User: How can a small binder cover a surface that mixes opposite charges with exposed backbone and nonpolar patches? The target is a DUF411 domain-containing protein from Pseudomonadota.

Target: MKTKKLALYTGIAAIVIGAGATTLALQADESAQPSATLTESEEAGQTITIYKSPNCGCCQSWAEHLATNGFDTRIVETDNLNEIKQQHGVPRDMASCHTALVDDLVIEGHVPANDILAYLEDPQFNTAGLSVPGMPHGTPGMETGRKDDYQVIAFNANGQQQVFREHKDY

Starting minibinder: MVFKFEFKIGDVEFVGFYYPQSKSLYIGFWDDNDFYEVYIAFDPDVFNEKDYIELDSDDPKEFFDKHKDKIKKFFKKFVEEYR

The two are predicted to dock like this:
Amino acid sequence: MKTKKLALYTGIAAIVIGAGATTLALQADESAQPSATLTESEEAGQTITIYKSPNCGCCQSWAEHLATNGFDTRIVETDNLNEIKQQHGVPRDMASCHTALVDDLVIEGHVPANDILAYLEDPQFNTAGLSVPGMPHGTPGMETGRKDDYQVIAFNANGQQQVFREHKDY
Amino acid sequence: MVFKFEFKIGDVEFVGFYYPQSKSLYIGFWDDNDFYEVYIAFDPDVFNEKDYIELDSDDPKEFFDKHKDKIKKFFKKFVEEYR
Repeated sequence: MKTKKLALYTGIAAIVIGAGATTLALQADESAQPSATLTESEEAGQTITIYKSPNCGCCQSWAEHLATNGFDTRIVETDNLNEIKQQHGVPRDMASCHTALVDDLVIEGHVPANDILAYLEDPQFNTAGLSVPGMPHGTPGMETGRKDDYQVIAFNANGQQQVFREHKDY
Repeated sequence: MVFKFEFKIGDVEFVGFYYPQSKSLYIGFWDDNDFYEVYIAFDPDVFNEKDYIELDSDDPKEFFDKHKDKIKKFFKKFVEEYR
């Protein structure tokens, strides 16, 4: 029988309140990250506001993925992420390590930029948000060398959920 | 295919995601003030470099049912420190 192994990445950071975040907060206070790294379409680009805990490195990597794909990213570090998720109706089983907003559209977790853009070009009625629940390996910001099949789920204010996009064998 | 599960320790509710392909476990919990997450990745190639627990299970639900007391005992410390 193989030995059970537990790798604690984000939980240790979450338990150590503000340690890594303090370092990041000193550099970027709750103001948006310098989204100027790749904001070449500011006039036509989509602004996305990303709420994350101070210690979330994969959240930061996801923000960089969005900036590379034309979003004007604005990062807001907060200790009140649960309140943000509740205010915007994120279902419990859709939750991930960060919550972002494009206007009133919720983007929960490591949703690929191209899927956000595809939704914005052909919006579905009743959609309150898109989610990649949890933290599948291989999503943008989670390029760990392993890949999980995952889905981008659309959810609405009535609690209905449907698959918006599937990512398999990518 | 992800396996989703929920459990409670006291009044704290947990949501978990088990990924059989990567052998990883993501657990988040909701409390009155914040949403906290613990990401647990099992990777034999990083065994000596990181703290991780290898989930070697053919059935994610069976794995959780078999080991829930250990998982809950581990997270009880988190609940006590953040409540």

Expert: It has to cover the nonpolar parts while finding partners for polar groups that lose their water. Here the binder's sheet lies across the target's P133 to H137 loop, with target R92 and D93 to one side and R146, D148 and D149 to the other. All structures and binding effects are predictions and may be mistaken.

User: With that binder as the reference, what does F7Y/Q21K/E37D do? Q21 hydrogen-bonds to target D149, E37 touches target C97, and F7 has no steady partner.

Expert: Predicted affinity rises, making this the reference. K21 forms salt bridges with target D149 and D169, D37 only grazes C97, and binder N33 gains backbone hydrogen bonds to target N82 and E83 as the pose shifts. The charge pairing plausibly helps, though no swap is isolated.

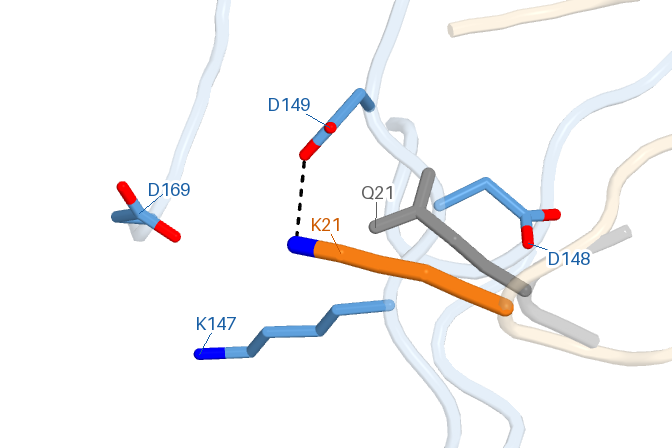
Q21K near target D148, D149 and D169, with old side chains gray, new ones orange and target residues blue. Each close-up shows one of several predicted models, with close polar atoms joined by dashes; the text goes by what most predictions agree on, which may be fewer bonds.

User: What about Y19K/N33F/Y36H/Y39L? Y19 hydrogen-bonds to the backbone of target P133 and M135, Y39 to target H137, and N33 to target N82 and E83. Y36 has no partner.

Expert: This scores far below the reference. No reliable pose emerges. Losing the interface tyrosines could matter, but the blame cannot be divided.

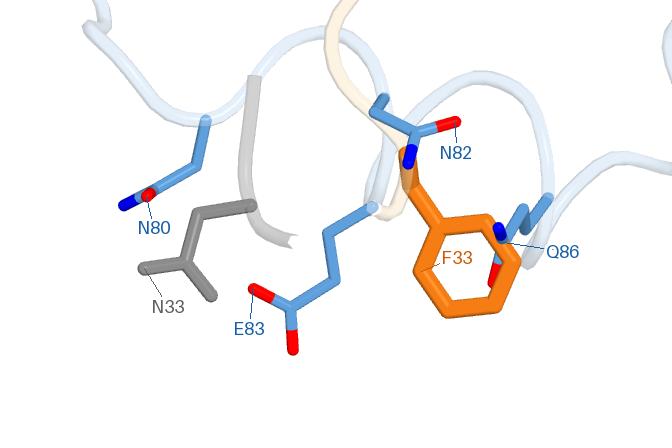
N33F on the reference pose, near target N82 and E83.

User: And K4L/I9D/K77D? K4 has a salt bridge with target D93; the others make no lasting target contact.

Expert: Predicted binding is much weaker, with no dependable placement. The lost charge pair may contribute, as may an aspartate disturbing the binder's first strand.

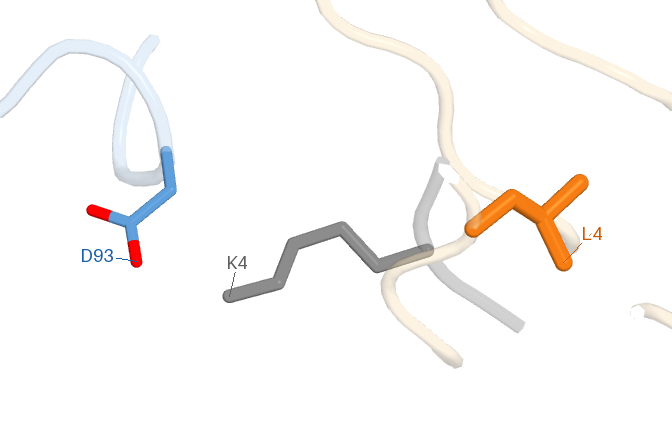
K4L on the reference pose, beside target D93.

User: How does E6Y/F17Y/D31N fare? E6 sits near the like-charged target D93, F17 rests against target P133 and G134, and D31's backbone bonds to target N82.

Expert: Predicted affinity falls. Y6 touches D93, Y17 hydrogen-bonds to its backbone, and N31 keeps the N82 bond. These look useful, but the pose moves and binder N33 loses target E83, which may offset them.

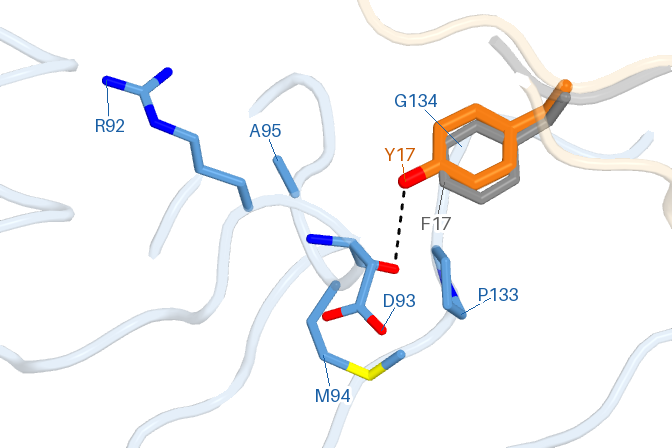
F17Y among target D93, P133 and G134.

User: Consider F35W/Y39I/E81L. F35 nestles among target L81, N82, K85, A95 and S96, and Y39 meets target M135, H137 and M142. Binder E81 has no partner.

Expert: The predicted effect is negative. In a shifted pose, W35 keeps only K85 and A95, and I39 loses steady contact. The bulkier ring and the short, branched isoleucine may each fit less well.

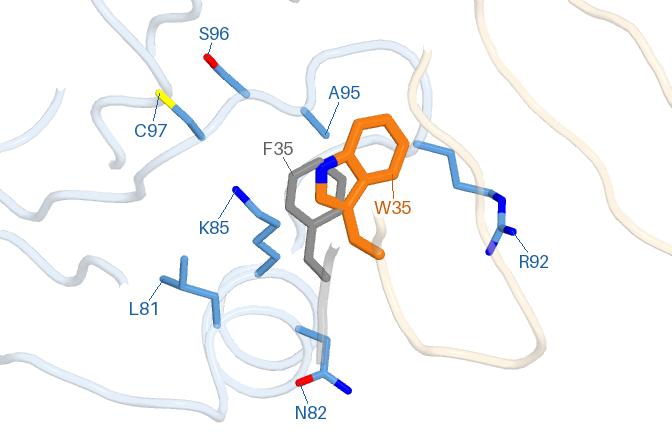
F35W near target N82, K85 and A95.

User: What does K4L do alone, replacing the lysine paired with target D93?

Expert: The design scores far below the reference. It has no trustworthy pose, suggesting that this version of the binder depends on the salt bridge, which leucine cannot make.

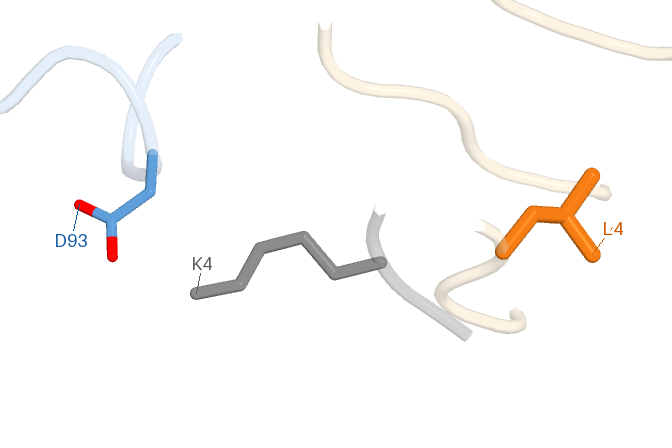
K4L alone on the reference pose, with target D93.

User: And Y19W/S22R/F78V/E81I? Y19 lies along target M135 and P136, while S22 hydrogen-bonds to target R146 and D148. The other two have no steady target contact.

Expert: Predicted affinity is far lower. The binder finds no convincing position. Larger side chains at 19 and 22 may crowd a close-fitting hydrogen-bond network, though the helix swaps could also contribute.

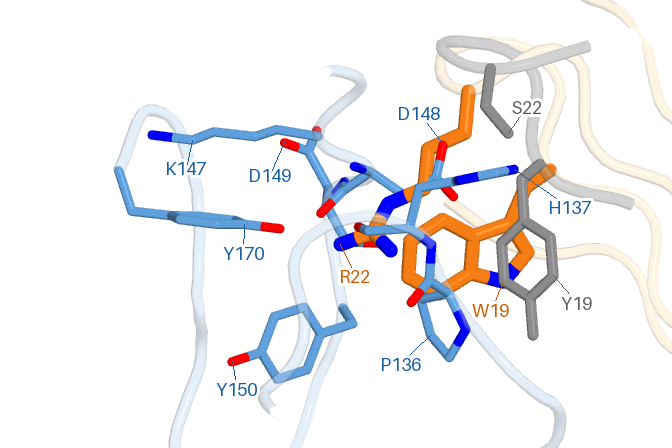
Y19W/S22R on the reference pose, near target P136, H137 and D148.

User: What happens with F17H/D37P/V46F/F78L? F17 covers target P133 and G134, D37 brushes target C97, and neither V46 nor F78 engages the target.

Expert: Predicted binding is weaker. H17 bonds to the target D93 backbone but leaves G134, P37 loses contact, and L78 reaches target I12. As the pose moves, binder W30 lets go of target N82 and A95. Proline may distort the strand, since it lacks a backbone NH.

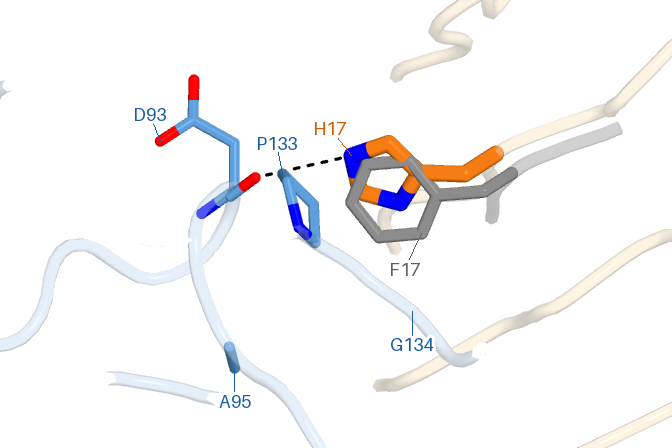
F17H near target D93, P133 and G134.

User: How about F17M/Y26P/F35M? F17 and Y26 share target G134, Y26 also bonds to the target C97 backbone, and F35 meets target K85 and A95.

Expert: The predicted effect is strongly negative. No pose is credible. Stripping out these aromatic rings while putting proline in a strand probably harms both the contact surface and the sheet.

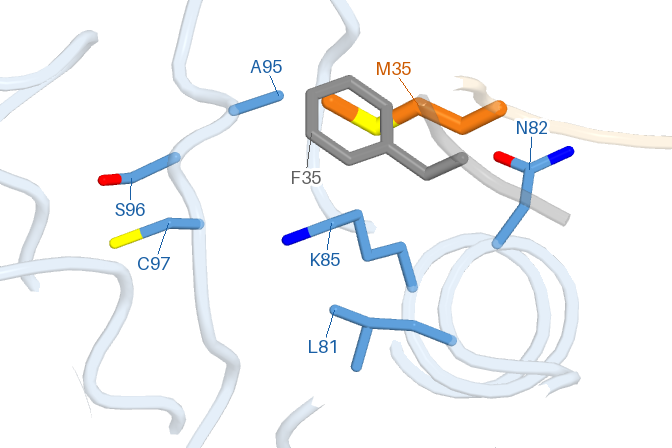
F35M near target N82, K85 and A95.

User: What of D34E? D34 lies near the like-charged target D79 and hydrogen-bonds to the target L81 backbone.

Expert: Predicted affinity is lower. E34 only skims target N82, and binder N33 loses its backbone bonds to target N82 and E83. The charge is unchanged, so the extra carbon probably spoils the local geometry.

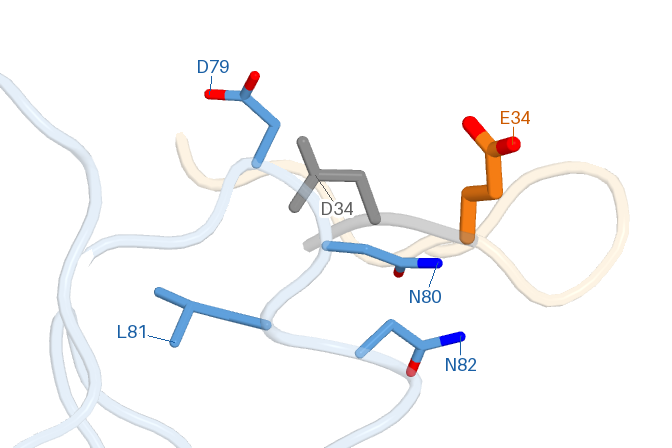
D34E beside target D79, L81 and N82.

User: And K4L/Y19M/N33D/Y39L? In order, the old residues engage target D93, the P133 and M135 backbone, N82 and E83, and H137.

Expert: This ends up far below the reference in predicted affinity, without a settled pose. Methionine cannot reproduce Y19's hydroxyl bonds, but K4L alone already causes a comparable drop, so the other swaps are hard to judge.

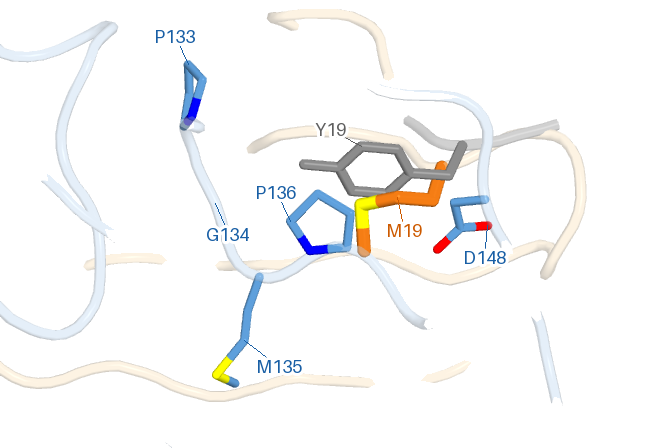
Y19M near target P133, M135 and P136.

User: What does F17K/W30F/D31N/F78S give? F17 touches target P133 and G134. W30 contacts target R92 and A95 and, like D31, bonds to target N82. F78 has no target partner.

Expert: Predicted affinity falls sharply. The placement is uncertain. Lysine may suit the nonpolar patch poorly, phenylalanine lacks tryptophan's hydrogen-bonding NH, and serine could loosen the binder's fold.

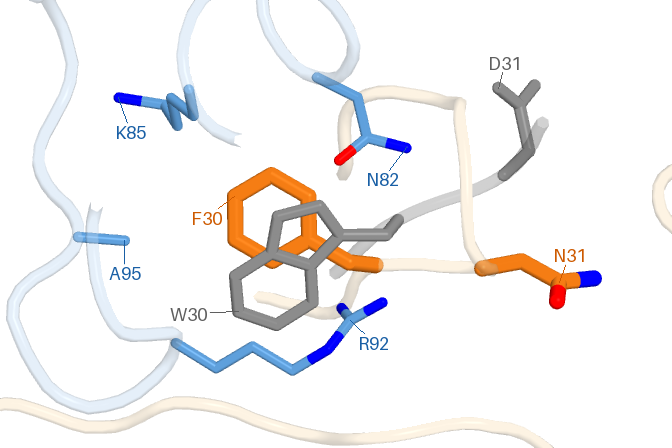
W30F/D31N on the reference pose, near target N82, R92 and A95.

User: And D51G, at a loop position with no steady target contact?

Expert: Predicted binding is about the same, so the reference stays. G51 also has no partner. The pose shifts, with binder S24 gaining a hydrogen bond to target H137 and binder D43 losing its salt bridge to target R146, changes that may cancel.

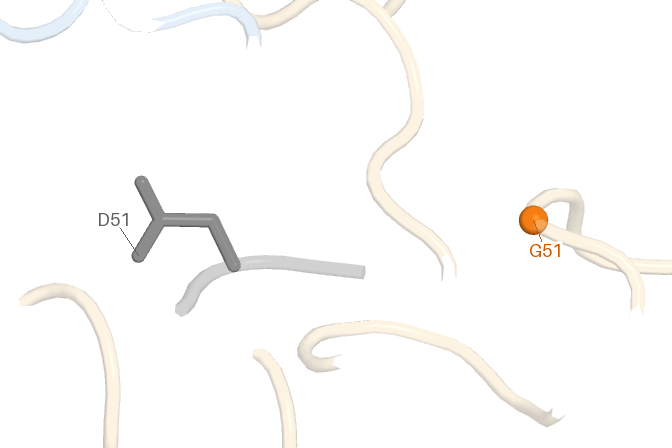
D51G, with the old binder laid onto the new pose and no target residue close enough to draw.

User: How does K4L/Y39L/F47D/D59Q do? K4 pairs with target D93, and Y39 meets target M135, H137 and M142. F47 and D59 have no lasting target contact.

Expert: Predicted binding is much stronger, and this becomes the reference. L4 still touches D93, and L39 keeps only M135. In the shifted pose, binder E13 and V15 lean against target R92, and binder F17 reaches D93, while some contacts with target N82 and C97 go. The contacts do not explain so large a gain, and no single swap earns the credit. Given K4L's result alone, its effect evidently depends on the accompanying swaps.

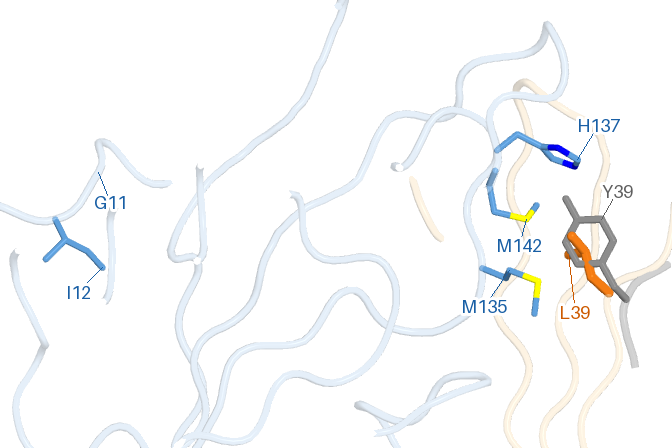
Y39L near target M135, H137 and M142.

User: What about A41D? A41 is on the fourth strand, with no steady target partner.

Expert: It scores above the reference and is carried forward. D41 forms a salt bridge with target R146, a likely source of the gain. Binder L39 reaches target H137, and binder W30 and N33 regain contacts with target N82, although the new V15 and F17 contacts lapse.

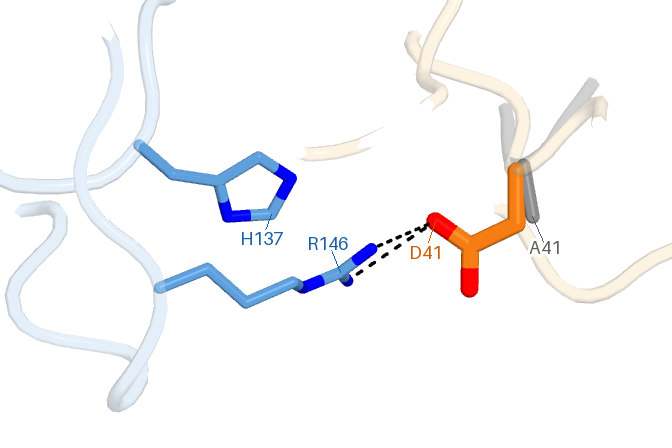
A41D near target H137 and R146.

User: Which design is best overall?

Expert: That last one, carrying K4L/F7Y/Q21K/E37D/Y39L/A41D/F47D/D59Q. Its predicted affinity is far higher than the starting binder's, and its interface is modelled with confidence.

Final binder: MVFLFEYKIGDVEFVGFYYPKSKSLYIGFWDDNDFYDVLIDFDPDVDNEKDYIELDSDQPKEFFDKHKDKIKKFFKKFVEEYR

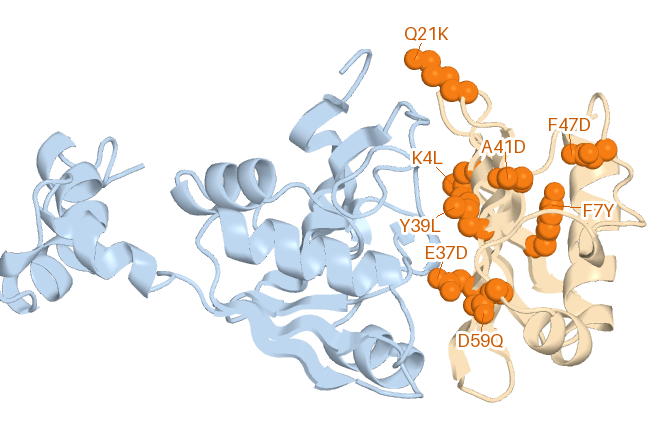
The final complex, with the target pale blue, the binder pale orange and side chains that differ from the start as orange spheres.

User: So what does this target want from a binder?

Expert: The predictions favor an aromatic sheet face bordered by complementary charges. Binder F17, Y19 and Y26 cover the target's P133 to P136 stretch, with Y19 bonding to its backbone, while binder W30 and F35 meet target N82 and A95. These rings are replaced only in combinations, so their individual importance is inferred. Leucine serves at 39, against target M135 and H137.

At the edges, the predictions favor an acid at 41 for target R146, the best-isolated gain, and a lysine at 21 for target D149 and D169. Binder E13 pairs with target R92, and the small, polar S22 bonds to target D148. They argue against lengthening D34, putting proline in the strands, or removing K4's charge without compensating changes.